# Mutating an antibody Fv against a Streptomyces glutaredoxin domain protein

A surface crowded with arginines poses a chemical problem: its side chains are charged and flexible, and whatever touches them must compete with water. The site on this Streptomyces glutaredoxin domain-containing protein mixes such residues with exposed backbone and nonpolar patches, spread over helices, loops and a short strand. All structures and binding outcomes here are computed predictions, with no affinity measurements behind them.

Target: MPAPVRPDPAKVQMYWRPGCPYCAMLRRQLRRTGLSYEPVDIWKDQSGAAYVRSVNNGNETVPTVAVAGHPLTNPSARQVLEAVQRHAPHLLPETAPADAARRWRPRWPWRRTR

Starting Fv: VH: QVQLQESGPGLVKPSETLSLTCTVSGGSIDEDDYYWGWIRQPPGKGLEWIGSILAIGFALYNPSLKSRVTISVDTSKNQFSLKMNSMTAADTAVYYCARPYSLEDEETGRLIYYGLGYWGQGTLVTVSS VL: QSALTQPPSVSGAPGQRVAISCTGSSANIGAGYSVHWYQQLPRTAPKLLIYGNSNRPSGVPDRFSGSQSGTSASLVITGLQPEDEADYFCQSRDGAIAGWVFGTGTKVTVL

Predicted structure:
Amino acid sequence: MPAPVRPDPAKVQMYWRPGCPYCAMLRRQLRRTGLSYEPVDIWKDQSGAAYVRSVNNGNETVPTVAVAGHPLTNPSARQVLEAVQRHAPHLLPETAPADAARRWRPRWPWRRTR
Amino acid sequence: QVQLQESGPGLVKPSETLSLTCTVSGGSIDEDDYYWGWIRQPPGKGLEWIGSILAIGFALYNPSLKSRVTISVDTSKNQFSLKMNSMTAADTAVYYCARPYSLEDEETGRLIYYGLGYWGQGTLVTVSS
Amino acid sequence: QSALTQPPSVSGAPGQRVAISCTGSSANIGAGYSVHWYQQLPRTAPKLLIYGNSNRPSGVPDRFSGSQSGTSASLVITGLQPEDEADYFCQSRDGAIAGWVFGTGTKVTVL
């Protein structure tokens, strides 16, 4: 069995799996905050799954978020951002680089009617 | 189109608490994708960021003001608010609410926040004994 | 420090070129955060003039241009018009304060 991966202290890493509804909700909320994070699919990454077990009393509870190495089990997006502010404030969301405009569109208003 | 309007008292006594509200129309704060900001400008001087808030309740504050500022959001009223304690004459300023312009990546759906594209008209707050 | 440095004032005759500098640090512009510019006419709210270092929103004339290099940015106005007389502010984000930072402001006078 692979050893648990050590989360990168310079990153926000979100441990998730396919078909997890809480993972999908958190991922959507975090994407919209502008926070950059690395998703880790624990069904494909055995060392990632081992890490999640190591911080959740042996359970593969997802979503689990590592904020600069500090674990959060099933956090809200607010709790993730509060942890970023506390432990890695340089990772708080920022304005995109100027050269990113080519594939960009104004935010869709119809999203509210789905 | 999104419009923002500040409301609150124009006159505050020294040591009292300022309470301002920004009412949003033509859009919805509960989209939770925007940093709704408060900025102030003392007469004849520059702009100072006070703080910003997401609809989920996460707030960022200017460190120089953080100890006496609270920003909150009420998505049911489509409003966000500023409270600033211990007001002094140095806090006399025009107070603005504002929101970034944003774009969405076609492939990933990730948002990018660009400069403050939407501003209220501003409200003058005078601190006078 | 929570401010980007701009000259207090610049002036030019109609038709001339003026440039406004915005000097930051490794914590803001030098860290790769974009620079935005605002025009503020007397007794009005600021208006977004340039975003993402060099992009003009719809309705902003092409005589306004922006650029960024190193820890600094510049706004250039060519073909200066009487209606360009206003205050101009740069703005970026700052990683050390984890928030927004504005420039000190520049008054443009049209002679």

Antibody residues carry HC (heavy chain) or LC (light chain), and unprefixed residues belong to the target. Numbering is sequential along each chain. Each mutant is compared with the template, the best design up to that point.

Initially, HC L54, I56 and F58 in CDR-H2 lie against the target's helices, the light chain meets the loop from P93 to A96, and CDR-H3 reaches W104 and R105.

## CDR-H3 and its surroundings

HC E106T is predicted to improve binding and becomes the template. The CDR-H3 glutamate forms a salt bridge with R105, whereas threonine stays against R105 and hydrogen-bonds to the backbone of R103, partly through its own main chain. HC E104 takes over the salt bridge. Threonine favors extended conformations, so it probably helps the loop pair with the target strand.

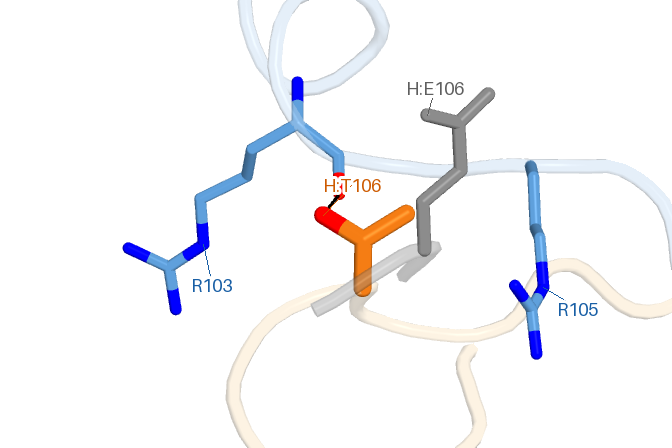
HC E106T beside R103 and R105, with the old side chain gray, the new one orange and target residues blue. Here and below, any dashes link polar atoms that lie close in one sampled model; a bond that most other predictions lack is treated as absent in the text.

For HC D32G/L54Q/E104A with LC A98P, the predicted effect is negative, and the template stays. The complex cannot be modelled reliably, so the new contacts are unknown. The mutations remove the HC L54 side chain that rests on T33 and the HC E104 carboxylate that pairs with R105. Either loss could matter, as could the altered backbone flexibility from glycine and proline.

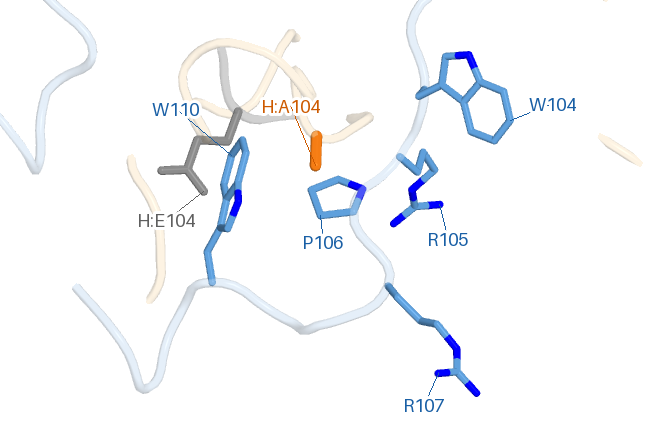
HC E104A with the target segment W104 to R107 and W110.

With HC L111R, the modelled interaction gets stronger, and the mutation is kept. Like the leucine, this CDR-H3 arginine lies against R32 and R107, now placing positive charges together. It also gains a main-chain hydrogen bond with R31, while HC Y35 bonds to the T33 backbone and HC D33 loses its salt bridge to R32. The added backbone bonds may outweigh the electrostatic cost.

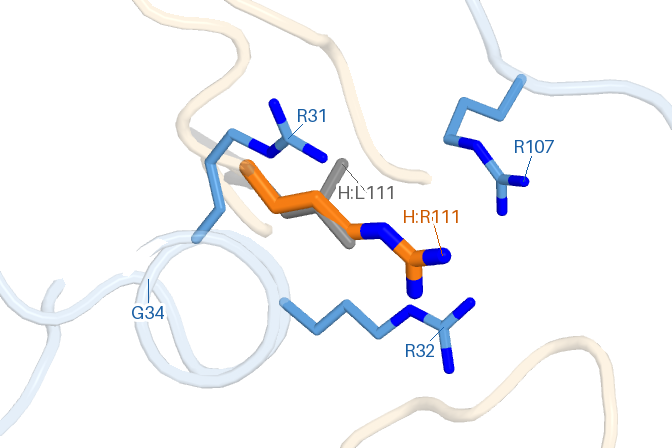
HC L111R among R31, R32, G34 and R107.

## The loop around A96 and neighboring contacts

LC G52M leaves predicted binding essentially unchanged and is not adopted. The CDR-L2 glycine grazes A98, and methionine extends that light contact to A96, P97 and A101. Its extra bulk apparently finds no pocket to fill.

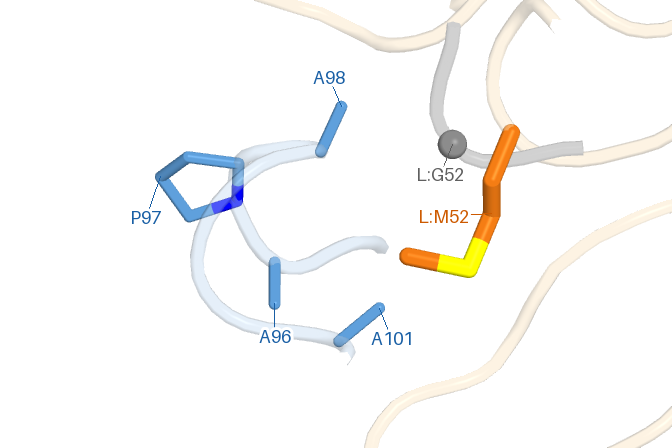
LC G52M near A96, P97, A98 and A101.

HC I112R is predicted to impair binding, so the template keeps its isoleucine. That CDR-H3 side chain touches both A96 and W104, while arginine retains only W104. The HC D32 salt bridge to R107 also disappears, along with the bonds from HC Y35 and HC R110 to the backbone of T33 and G34. In this setting, the longer, charged side chain seems to unsettle its neighbors.

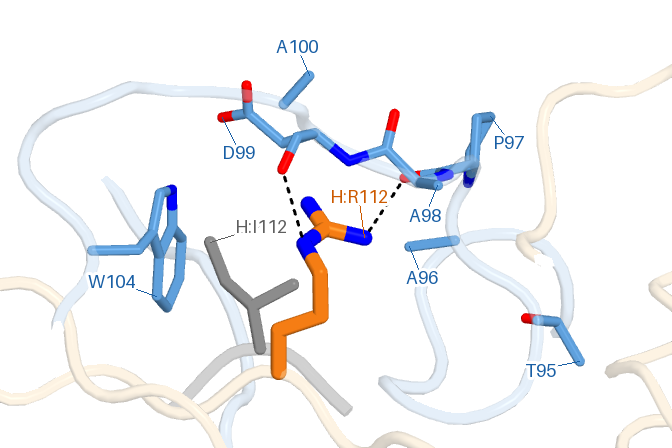
HC I112R beside W104 and the target loop from T95 to A100.

The modelled interaction gets much weaker with HC Y35W/T106S/R110N and LC Y33E, which are discarded. Tryptophan preserves the bond to T33, but serine loses threonine's hold on R103, and asparagine trades G34 and S36 for R31. LC E33 puts a carboxylate near E94, where tyrosine had offered a neutral ring. The Fv changes position and loses salt bridges to R103 and R107, leaving several plausible causes that cannot be separated.

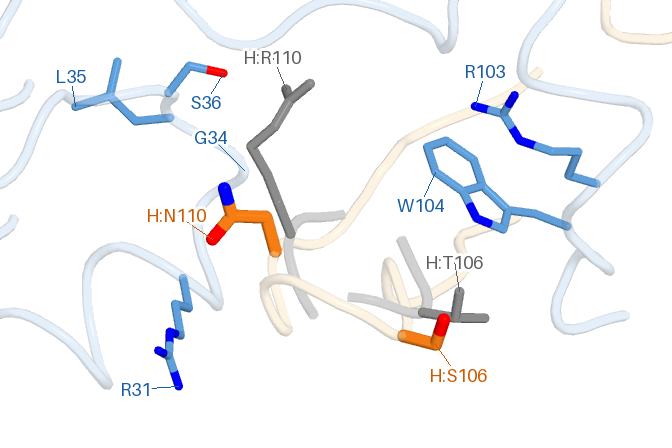
HC R110N and HC T106S with R31, G34, L35, S36, R103 and W104.

## The strand around W104 and the light-chain edge

HC L103E has a negative predicted effect, and the template is unchanged. The CDR-H3 leucine lies along W104, R105 and P106, but glutamate makes no lasting contact. The Fv settles differently, regaining the HC D33 salt bridge to R32 while losing the HC T106 bond to R103 and links to T33 and R107. On this template, leucine probably helps hold the loop against the strand.

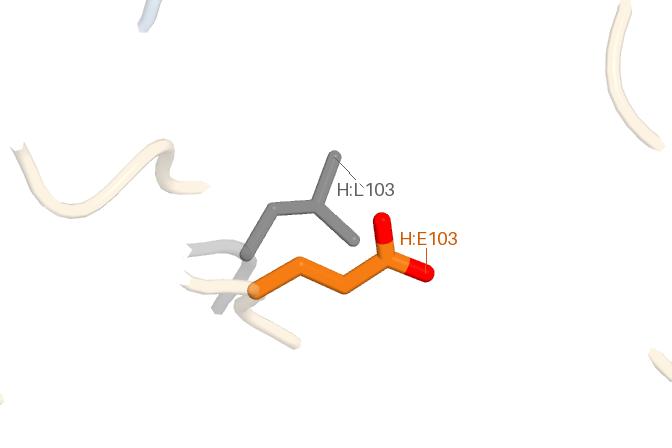
HC L103E, with the old binder superposed on the new pose and no target residue near enough to draw.

HC D30S/I112R/Y113F with LC Y33L is predicted to improve binding and becomes the template. HC R112 now hydrogen-bonds to the backbone of A96 and P97 and touches A98 and W104. In CDR-L1, leucine contacts T95 and A96 where tyrosine met E94, and E94 gains HC Y35, HC L60 and LC W100 as partners. Phenylalanine gives up the HC Y113 bond to the R32 backbone, while HC position 30 remains marginal.

HC I112R is unfavorable alone on the same template, so its companions either accommodate or outweigh it. A rearranged fit around the E94 loop is a plausible explanation.

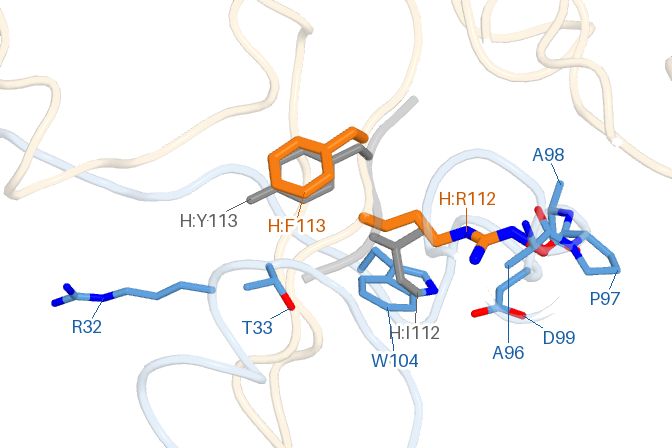
HC I112R and HC Y113F with R32, T33, A96 to D99 and W104.

The predicted effect of HC Y101L/L103E with LC A98L is positive, and all three are carried forward. In CDR-L3, leucine makes nonpolar contact with P89 and L92, where alanine only brushed the target. HC L101 loses a faint contact with P106, and HC E103 this time stays against W104 and R105. HC D105 and HC E107 gain salt bridges to R102, although HC R110 also nears that positive charge.

Better nonpolar packing and charge pairing could both contribute. The contrast with HC L103E alone suggests that a mutation's effect depends on its surroundings.

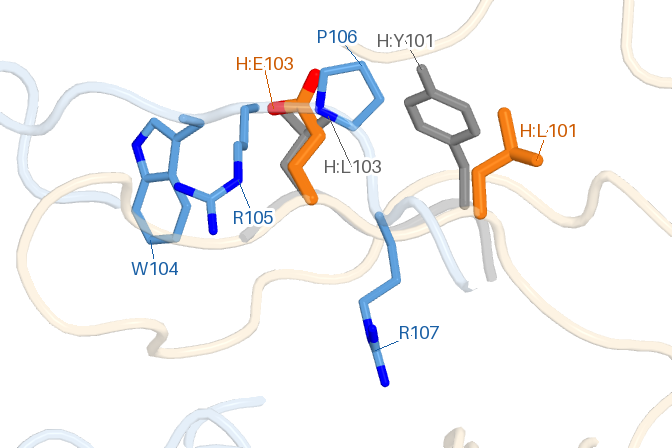
HC L103E and HC Y101L beside W104, R105, P106 and R107.

## CDR-H1 and the adjoining loops

HC Y35I/A55G/T106E with LC L98A is predicted to impair binding severely and is dropped. Isoleucine still touches E94 but lacks the hydroxyl to bond to T33. Restoring glutamate at HC 106 removes that position's contacts with R103 to R105, and LC A98 no longer reaches P89. HC 55 has no stable contact either way, and the HC E107 salt bridge to R102 breaks. The drop probably reflects losses at several separate patches.

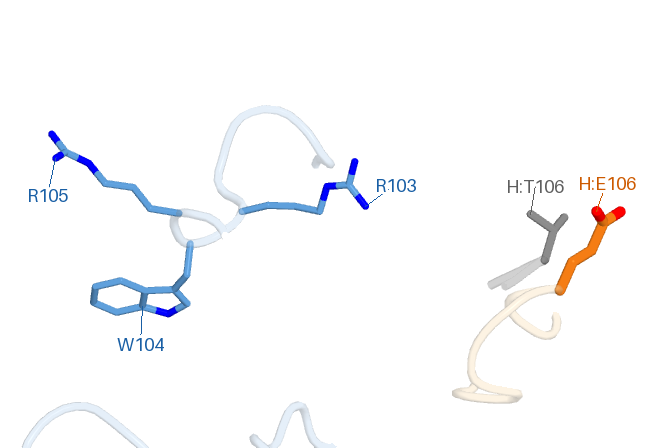
HC T106E next to R103, W104 and R105.

With HC E31S/Y34E and LC A96S, the modelled interaction gets weaker, so the template stands. HC E34 forms a salt bridge with R107, which tyrosine only skims, while neither serine makes a substantial contact. New contacts with W108 and D99 appear, but both salt bridges to R102 and the HC T106 contact with W104 go. The gains apparently fail to offset this looser hold by CDR-H3.

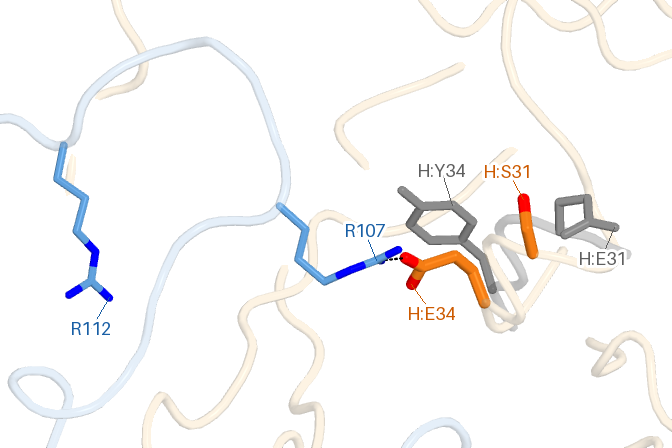
HC E31S and HC Y34E near the target's R107 and R112.

HC Y34E alone also has a negative predicted effect and is not kept. The salt bridge to R107 forms again, yet HC E104 loses packing against R105 and HC E107 separates from R102. R107 already has HC D32 as a partner, so another carboxylate may add little, while removing the ring may cost CDR-H3 some support.

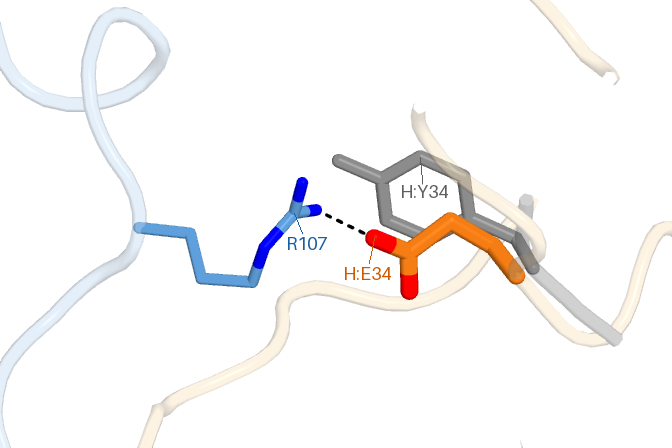
HC Y34E and the target's R107.

HC Y35G is predicted to impair binding, leaving the template in place. Tyrosine spans two target segments, bonding to the T33 backbone and resting against E94, and glycine does neither. LC L98 also loses L92. This single mutation suggests that the bridging side chain matters in its own right.

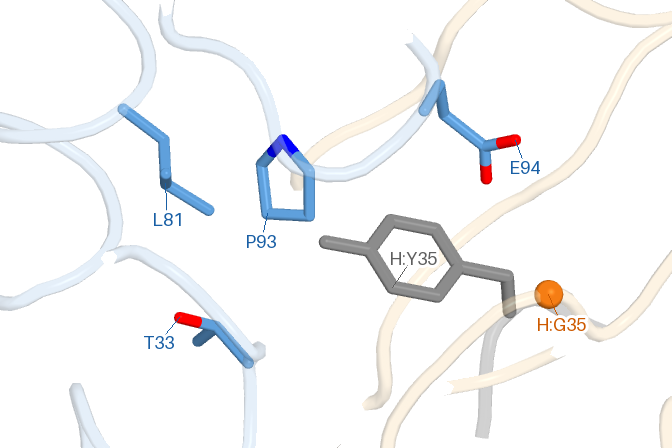
HC Y35G with T33, L81, P93 and E94.

Combining HC Y34E/Y35G with LC A96S makes the modelled interaction weaker, and the mutant is set aside. HC E34 pairs with R107, HC G35 loses the tyrosine's contacts, and LC S96 stays clear of the target. The Fv moves, giving up its R102 salt bridges while HC R110 gains one with D99. The result agrees with the two heavy-chain mutations tested singly.

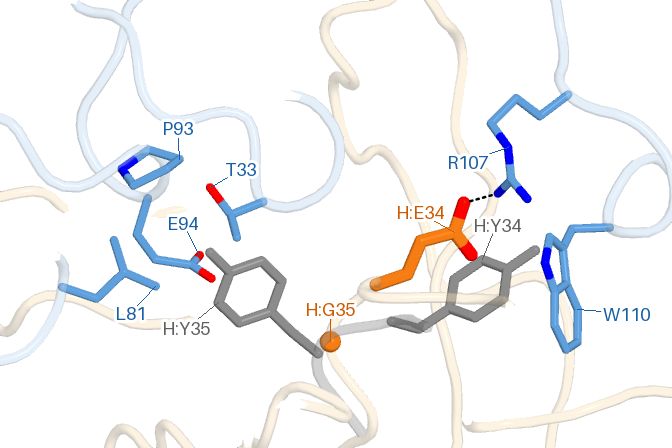
HC Y35G and HC Y34E with T33, L81, P93, E94, R107 and W110.

For HC S30T/L60R/E107Q/F113L, the predicted effect is strongly negative, and none is retained. In CDR-H2, arginine adds a salt bridge to leucine's contact with E94. However, neutral glutamine loses the salt bridge to R102, threonine loses the HC S30 backbone bond to R32, and HC L113 drops phenylalanine's faint contacts. The Fv is displaced, breaking main-chain bonds from HC S102 to R107 and from HC E104 to R105. Lost strand pairing is a likely cause, though no single mutation can be blamed.

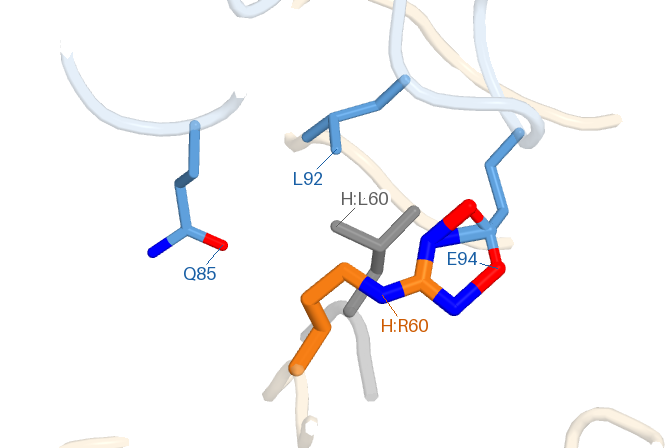
HC L60R beside Q85, L92 and E94.

HC E31S/Y34E/A55G makes the modelled interaction far weaker and is not carried forward. Here HC E34 forms no salt bridge, HC S31 grazes R32 as glutamate did, and HC G55 stays off the target. HC E107 loses R102 and HC R112 loses A98. These changes do not fully explain the size of the drop. Glycine might loosen CDR-H2, but HC A55G is never tested alone.

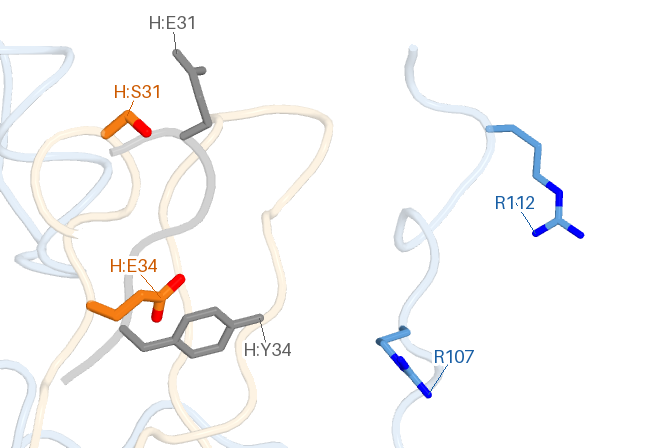
HC E31S and HC Y34E with the target's R107 and R112.

## What the site favors

The best design carries HC D30S/Y101L/L103E/E106T/L111R/I112R/Y113F and LC Y33L/A98L. Its interface is modelled with confidence, and it is predicted to bind far better than the starting Fv.

Final Fv: VH: QVQLQESGPGLVKPSETLSLTCTVSGGSISEDDYYWGWIRQPPGKGLEWIGSILAIGFALYNPSLKSRVTISVDTSKNQFSLKMNSMTAADTAVYYCARPLSEEDTETGRRRFYGLGYWGQGTLVTVSS VL: QSALTQPPSVSGAPGQRVAISCTGSSANIGAGLSVHWYQQLPRTAPKLLIYGNSNRPSGVPDRFSGSQSGTSASLVITGLQPEDEADYFCQSRDGAILGWVFGTGTKVTVL

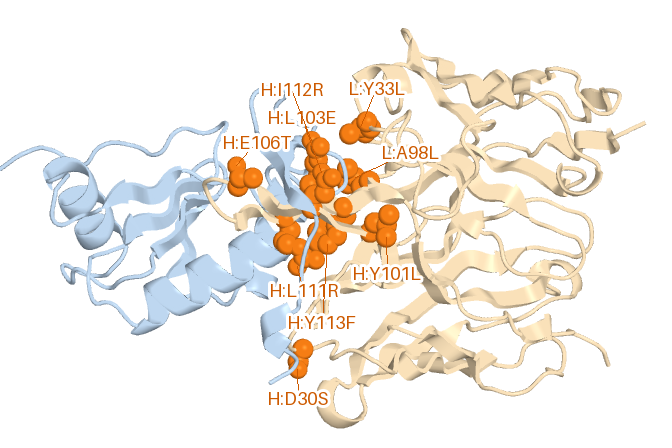
The final complex, with the target pale blue, the binder pale orange and side chains that differ from the start as orange spheres.

The predictions favor a CDR-H3 that pairs backbone to backbone with R103, R105 and R107, using HC T106, E104 and S102. Threonine suits HC 106 better than glutamate. Acids at HC 105 and 107 meet R102, while those at HC 104 and 32 meet R105 and R107. Arginine at HC 110 and 111 bonds to the backbone at G34 and R31 despite nearby positive charges.

Elsewhere, the models favor tyrosine at HC 35, bridging T33 and E94, and tyrosine over glutamate at HC 34. LC R93 and W100 give E94 polar partners. Nonpolar side chains at HC 54, 56 and 58 cover the helices, and leucine at LC 98 meets P89 and L92, although none of these is tested singly.

The predictions argue against stripping the CDR-H1 tyrosines, introducing HC I112R or HC L103E without accompanying changes, and adding a salt bridge at the expense of CDR-H3's hold on the target strand.